# Designing a minibinder against a GAF and ANTAR domain protein

Our target is a GAF and ANTAR domain-containing protein from Actinomycetes, possibly just part of the full chain. The site combines an exposed strand edge with neighboring helices.

Target sequence: MTPARSSRVVGRREGPCYDAIDREPVLVANELRHDQRWPRYVPRAVAQGVKAQMGLRLFIEQETLGGLNLYSTQTDTIDPHLQHLAELFATHAALALGKARRIEDLTTALQTRKVIGQALGIVMERYQLDEDRAFQFMVRVSSHTNVKLRDIAQELVDQANSPKKRRTDA

Starting binder, 65 residues: HKSKYKFKIKIGEDNSFKLLLKEKDENKEKIIASITIFDEDKPEKSIKKLKKLFKRFIKELEKLQ

Structure prediction before any mutation:
């Protein structure tokens, strides 16, 4: 689930936003000072003047991008019209951020496919292997060395682009 | 009445960031919204996009108020 490598927190935090991320896409906590779901979070939020809160998951398809919180400091409820506006905002934000990530992922995938295809040709010619065996060779080197296939392919391509070939591989 | 809205950005160590929207009234700030985004290599572009969306959100919020 959540990576644990960052500071105090990528793990579990408490509150309506984090519960929306983990459990339900939208959570509303009216009269927050009386809510017992988040015993550590609520006192901090109330001290800052928060009377009601809404947490929304930001996601596209199955990828969670983050979370959105809305706070009310003047009323004990989140007005239904505000709830609809928040859901619309969360949808637009998730789409805008998710679309950019998908375009970047596709570009990266295309570049990776290109360099692997180039390296396959090099391996086929260098070792007199057909395509399937050349691919299996590269996969084995990747697995054995614990180096990503793309990086193995990039090294082969880089060596082929040298003015003078001084090494047989990698 | 017109309120002055202000953004605050907190950058995480794990490619995350938080964008806070606050309403500023003289010497008092109160939080209106926050958004946390995970796994973002280039937060600058995402922050710009989110600020634009929040400005539209603020316009709609003011119509409710």
């Amino acid at each position: 689930m959540t990576p644990a490598r960052s500071s105090r927190v990528v793990g579990r935090r408490e509150g309506p936003c984090y519960d929306a991320i983990d459990r339900e896409p939208v959570l509303v906590a009216n009269e927050l000072r009386h809510d017992q779901r988040w015993p550590r979070y609520v006192p901090r939020a109330v001290a800052q003047g928060v009377k009601a809160q809404m947490g929304l998951r930001l996601f596209i398809e199955q990828e969670t991008l983050g979370g959105l919180n809305l706070y009310s400091t003047q009323t004990d409820t989140i007005d239904p019209h505000l709830q609809h506006l928040a859901e619309l905002f969360a949808t637009h934000a998730a789409l805008a951020l998710g679309k950019a990530r998908r375009i970047e992922d596709l570009t990266t995938a295309l570049q990776t496919r290109k360099v692997i295809g180039q390296a396959l040709g090099i391996v086929m010619e260098r070792y007199q292997l057909d395509e399937d065996r050349a691919f299996q060779f590269m996969v084995r080197v990747s697995s054995h060395t614990n180096v990503k296939l793309r990086d193995i392919a990039q090294e082969l391509v880089d060596q082929a682009n040298s003015p003078k070939k001084r090494r047989t591989d990698a | 009445h017109k309120s002055k809205y202000k953004f605050k950005i907190k950058i995480g160590e794990d490619n995350s960031f938080k964008l806070l929207l606050k309403e500023k009234d003289e010497n008092k700030e109160k939080i209106i919204a926050s958004i946390t985004i995970f796994d973002e290599d280039k937060p600058e572009k995402s922050i710009k996009k989110l600020k634009k969306l929040f400005k539209r959100f603020i316009k709609e919020l003011e119509k409710l108020q």

The binder's third strand pairs with the target's L65 to Y71, while its helix lies against the target's L85, F89 and L97. Every structure and binding change here is a model's prediction, not an observation. Substitutions are always in the binder, and each mutant is compared with the parent, the best design so far.

## I31F and F54Y

We begin with strand residue I31, against the target's Y71, and helix residue F54, against its L68 and F89. Predicted binding falls far below the parent's. F31 moves to the target's L70 and L82, which the binder's F57 loses, and Y54 keeps only F89. The new ring may be crowding its neighbor.

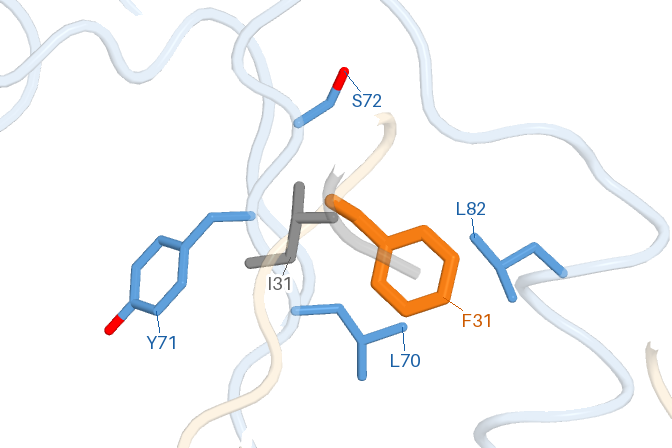
I31F near target L70, Y71 and L82, with the old binder overlaid on the new pose (old side chain gray, new orange, target residues blue). Each close-up shows one of several predicted models, with close polar atoms joined by dashes; only those that persist from model to model count as bonds in the text.

## I32V, F57L and E60Q

I32 makes a backbone hydrogen bond to the target's Y71. F57 contacts target L70, L82, L85 and F89, and E60 touches L85. The computed outcome is strongly negative. The pose shifts: V32 still pairs, but L57 retains only F89 and Q60 loses contact. Leucine may underfill the ring's pocket.

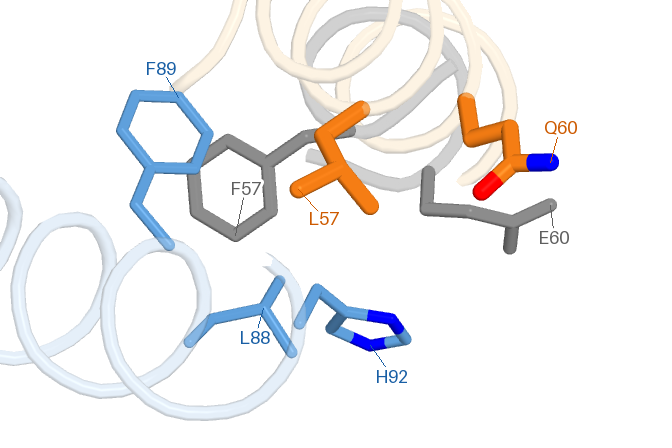
F57L and E60Q near target L88, F89 and H92, with the old binder overlaid.

## E40F and F57L

Now the same pocket substitution accompanies replacement of loop residue E40, which forms a salt bridge with the target's R101. The pair is predicted to hurt binding badly. The model cannot place the binder reliably, so we cannot read new contacts.

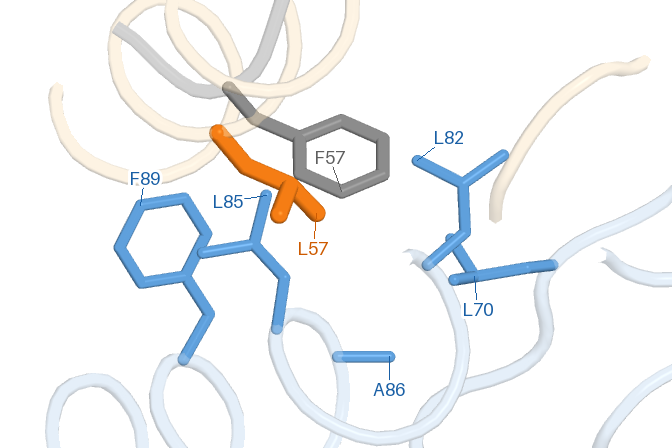
F57L with target L70, L82, L85, A86 and F89.

## E40D, L53Y and F54K

E40 pairs with the target's R101, L53 rests against its F89, H92 and A93, and F54 meets L68 and F89. This mutant is expected to bind far more weakly. Its placement is too uncertain to interpret, though burying a lysine would plausibly be costly.

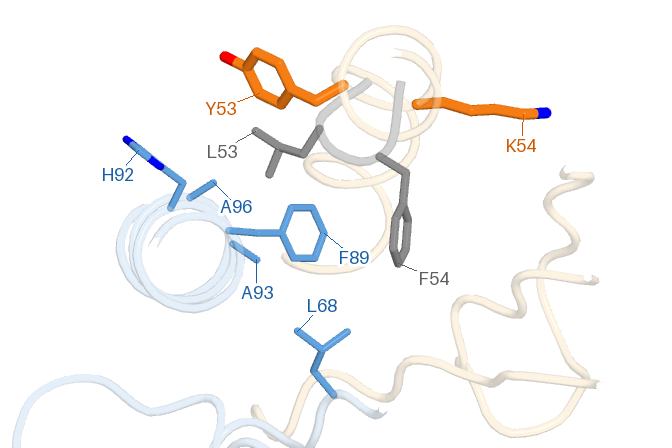
L53Y and F54K, laid onto the parent's pose, near target L68, F89, H92 and A93.

## E40I and L64A

Here E40, the partner of target R101, changes along with L64, which leans on target H81. The result is a large predicted loss. I40 finds no lasting partner, and A64 only grazes the target's H81 and L85. Both ends of the interface probably loosen.

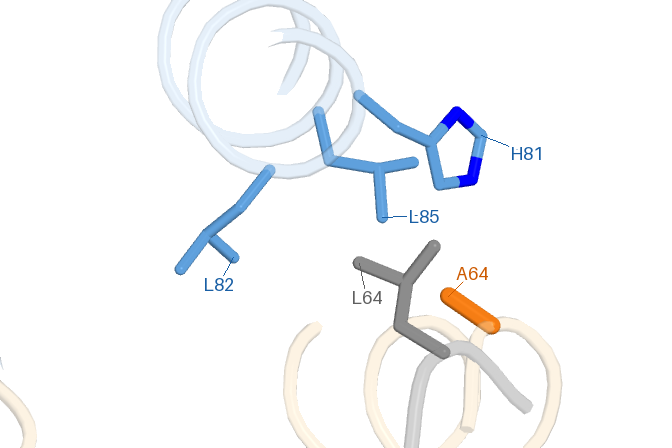
L64A with target H81, L82 and L85.

## E13Q, S34L and F38N

The binder's E13 makes no regular contact. S34 hydrogen-bonds to the target's Y71, and F38 covers its I21 and G66. Computed binding is much worse. Strand pairing survives, but L34 lacks the Y71 bond, N38 touches L65 instead of I21 and G66, and the binder's E40 loses its salt bridge. Polarity may now be misplaced at both sites.

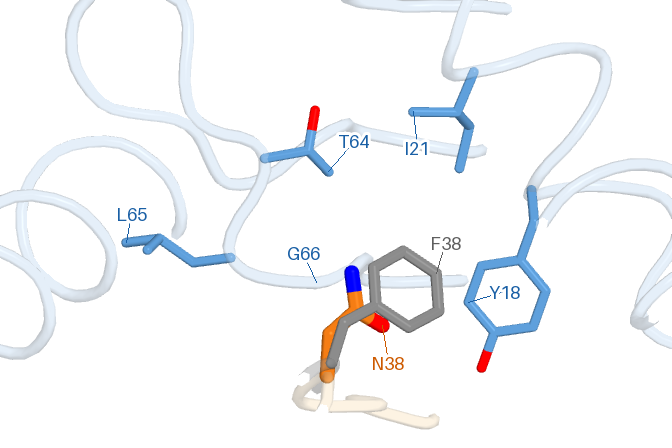
F38N with target Y18, I21, L65 and G66.

## L20E, K22W and F38L

L20 and K22, on the second strand, do not engage the target, while F38 covers its I21 and G66. These changes are predicted to help, and this becomes the parent. L38 keeps those contacts and its backbone bonds, and adds the target's L65. Leucine may fit this nonpolar patch better, though E20 and W22, still out of contact, could contribute indirectly.

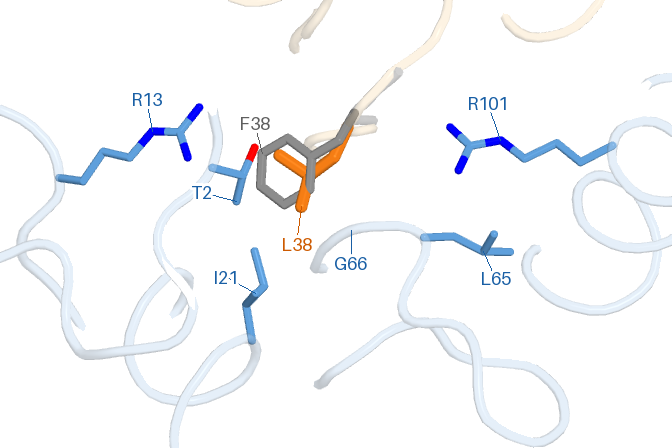
F38L with target I21, L65, G66 and R101.

## K49D and L64F

K49 brushes the target's A96 and A100, and L64 touches its H81. Predicted binding is about the same, so the parent stays. D49 still skims A96 and F64 still meets H81, suggesting that these peripheral positions have some latitude.

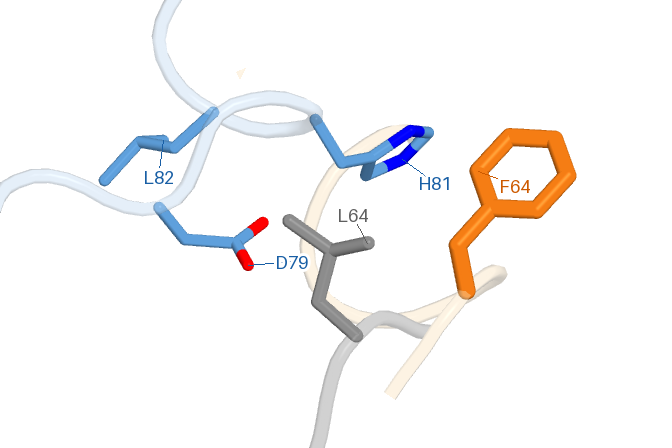
L64F with target D79, H81 and L82.

## I31F and L50V

I31 sits against the target's Y71, and L50 against its L97. The prediction is a large loss. Both new residues keep those partners, and although the binder's S34 no longer packs against Y71, the contacts hardly explain such a drop.

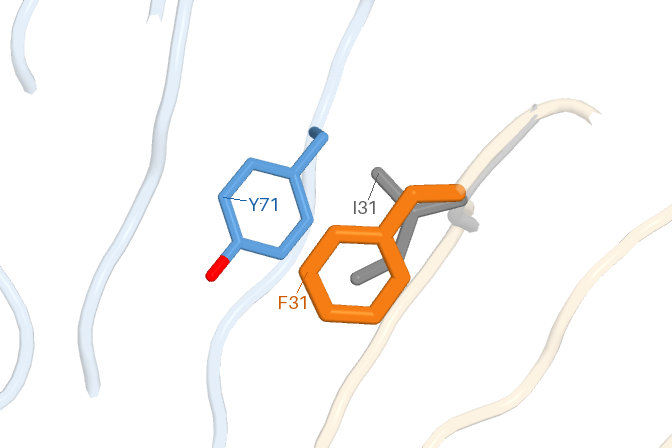
I31F beside target Y71, with the old binder overlaid.

## S34T, F57M and E60L

In this parent, S34 hydrogen-bonds to the target's N69 and Y71. F57 contacts target L70, L85 and F89, and E60 touches L85. The computed outcome is negative. L60 keeps L85, but T34 loses the side-chain bond to N69 and M57 misses L70. Either loss could matter.

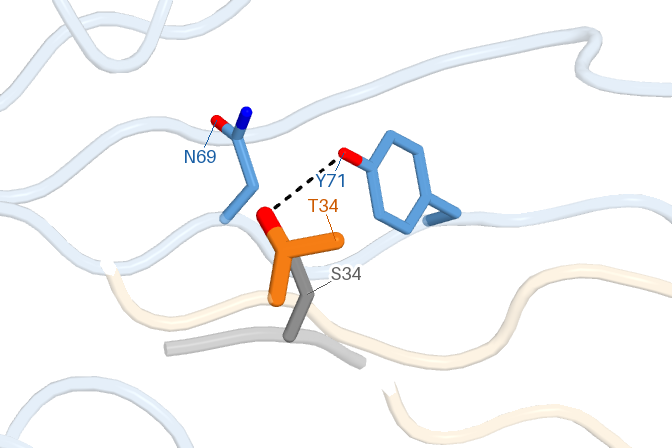
S34T with target N69 and Y71.

## I37A, R56K and F57I

I37 contacts the target's L97, R56 grazes its H92, and F57 spans L70, L85 and F89. Together, the substitutions hurt predicted binding. A37 still touches L97, K56 loses contact, and I57 falls short of L70. Smaller side chains probably bury less surface.

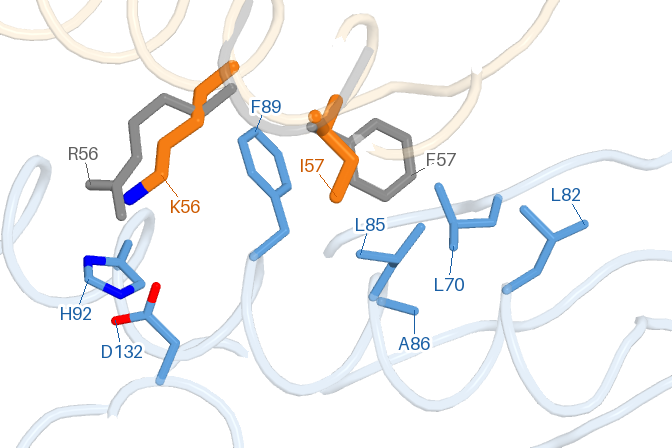
F57I and R56K near target L70, L85, F89 and H92.

## D14T, E40D and F57L

D14 and E40 form salt bridges with the target's R13 and R101, respectively, and F57 reaches its L70. This mutant is expected to bind more weakly. All those interactions disappear. Aspartate keeps the charge at position 40, so it may simply be too short.

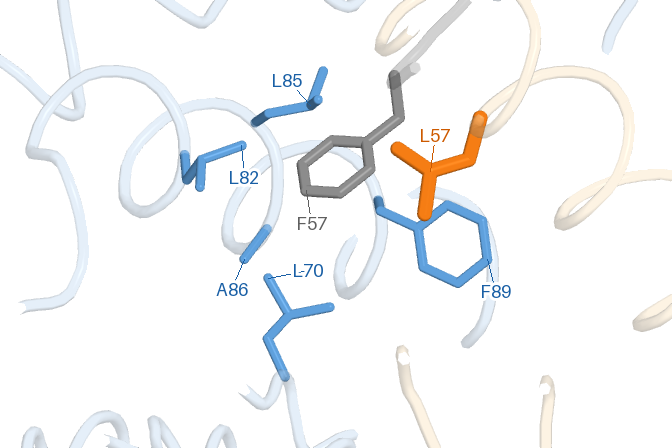
F57L among target L70, L82, L85 and F89.

## K18F and S34Y

The binder's K18 lightly touches the target's Y71, while S34 hydrogen-bonds to N69 and Y71. We get a predicted loss. F18 meets the target's Y18, and Y34 spreads over C17, N69 and Y71. But serine's side-chain bonds vanish and the binder's L38 leaves target I21, so the added packing apparently does not compensate.

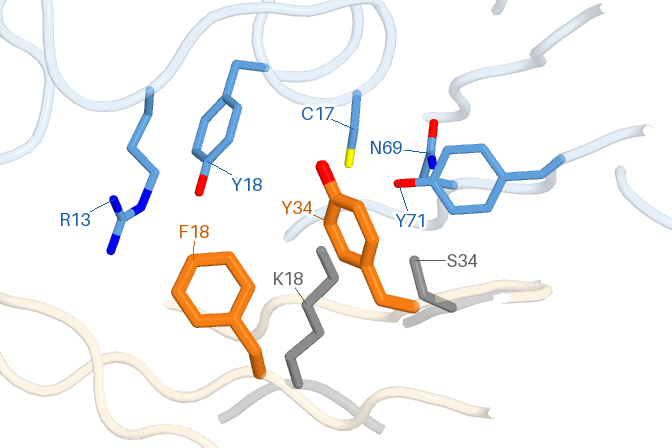
S34Y and K18F near target C17, Y18, N69 and Y71.

## G12L and T36I

G12 has no regular partner, and T36 bonds through its backbone to the target's G67. The computed outcome is positive, and we carry both substitutions forward. I36 preserves that bond and adds packing against target C17 and Y18, which L12 also brushes. Isoleucine suits a strand and probably covers this nonpolar patch better than threonine, though we cannot separate the substitutions.

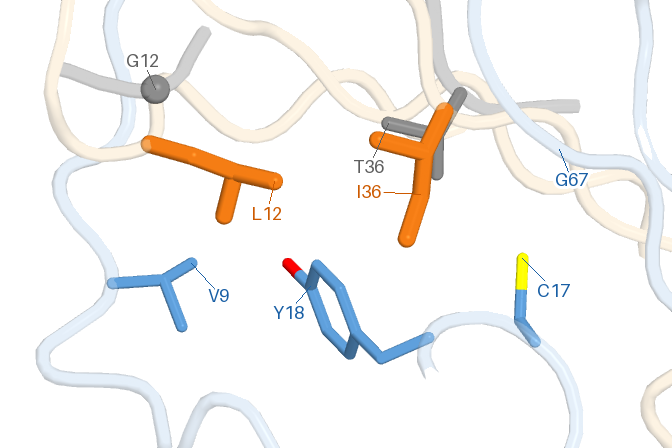
T36I and G12L with target V9, C17, Y18 and G67.

## K8R, I37K and L53E

K8 is out of contact, I37 meets the target's L97, and L53 meets its F89 and A93. These changes are predicted to hurt binding severely. The binder adopts another pose, with K37 and E53 disengaged and R8 skimming target N69. The hydrophobic face probably cannot accommodate these charges.

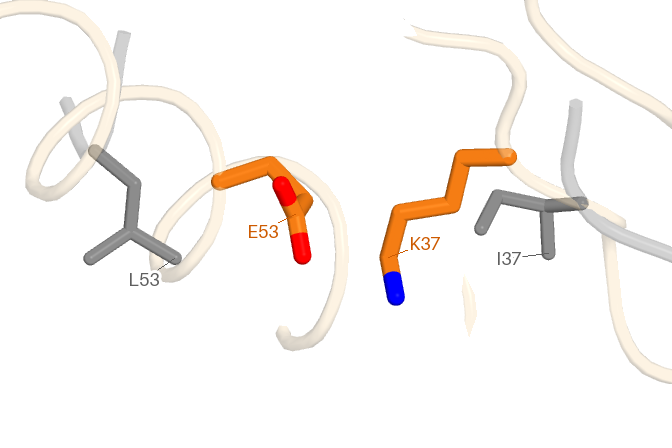
I37K and L53E with the old binder overlaid, and no target residue near enough to draw.

## K10E, I11K and D14G

None of these residues holds a stable target contact in the current parent. The mutant is expected to bind about as well, and the parent stays. The replacements make no contacts either, which may explain the tolerance, although the binder's D39 loses its backbone bond to target R101.

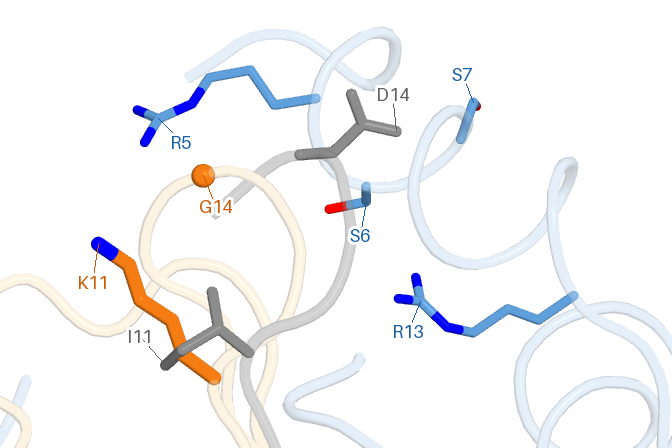
D14G and I11K near target R5, S6, S7 and R13.

## K10Q and F54K

K10 has no target partner, whereas F54 lies against the target's L68 and F89. Predicted binding declines. Q10 stays out of contact, K54 only grazes F89, and the binder's F57 loses target L70. A charge replacing a ring in this hydrophobic cluster is the likelier cause.

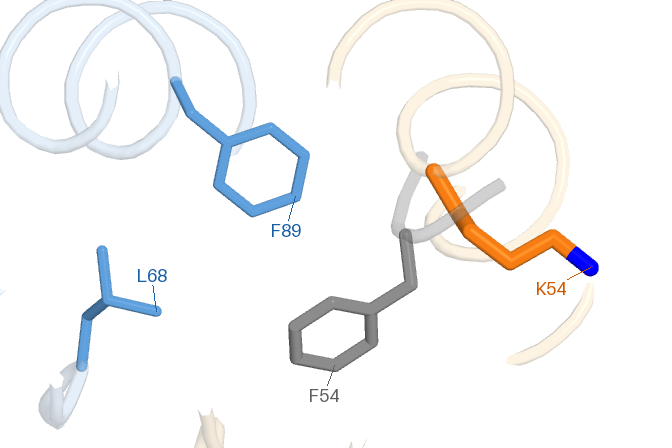
F54K with target L68 and F89.

## S34Y and F54Y

S34 hydrogen-bonds to the target's N69 and Y71, and F54 contacts its L68 and F89. The computed outcome is strongly negative. Y34 trades the side-chain bonds for broader packing, the binder's I36 loses target C17, and Y54 misses L68. Tyrosine may be too bulky at 34 and too polar at 54.

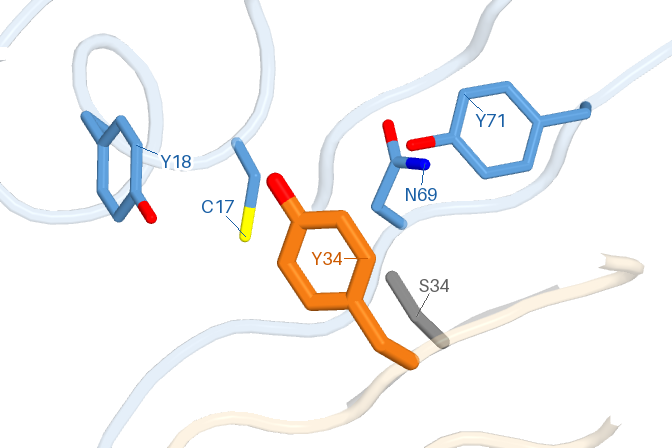
S34Y with target C17, Y18, N69 and Y71.

## D25I, E40F and F57L

D25 makes no regular contact, E40 pairs with the target's R101, and F57 spans its L70, L85 and F89. The combination hurts predicted binding. I25 remains uninvolved, F40 merely brushes R101, and L57 misses L70. The lost salt bridge and reduced packing probably both count.

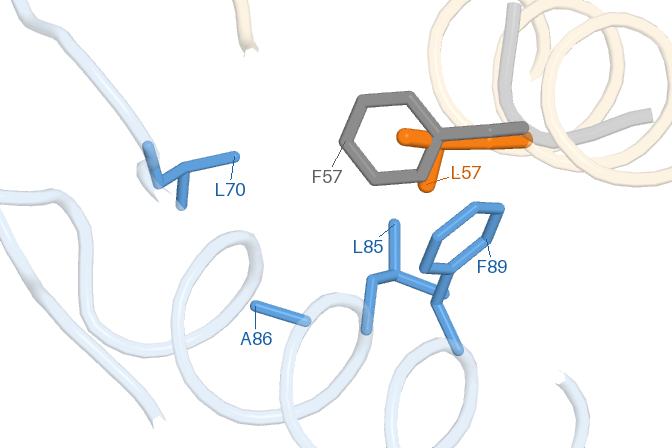
F57L with target L70, L85, A86 and F89.

## What this target wants

The best design carries G12L, L20E, K22W, T36I and F38L. Its interface is confidently modelled, and it is predicted to bind better than the start.

Final sequence: HKSKYKFKIKILEDNSFKLELWEKDENKEKIIASIIILDEDKPEKSIKKLKKLFKRFIKELEKLQ

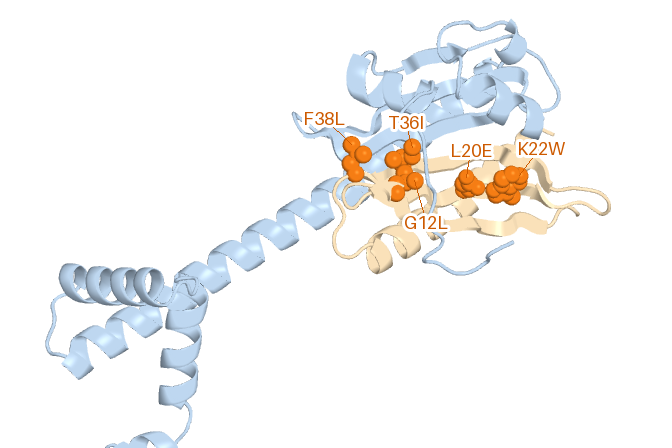
The final complex, with the target pale blue, the binder pale orange and side chains changed from the start as orange spheres.

Because substitutions came in groups, individual preferences remain inferences. The predictions favor backbone pairing through binder positions 32, 34, 36 and 38. Along that strand, they favor a small serine at 34 bonding to target N69 and Y71, and aliphatic side chains at 31 and 35 to 38, notably isoleucine against target C17 and Y18 and leucine against L65. Just beyond, glutamate at 40 reaches the target's R101.

On the binder's helix, they favor leucines at 50 and 53 and phenylalanines at 54 and 57, covering the target's L68, L70, L85, F89, A93 and L97. Position 64 appears to accept leucine or phenylalanine.

The predictions argue against charges at binder positions 37, 53 and 54, tyrosine at 54, rings at 31 or 34, shrinking F57 and replacing E40. Above all, they favor added hydrophobic contact that leaves the existing hydrogen bonds intact.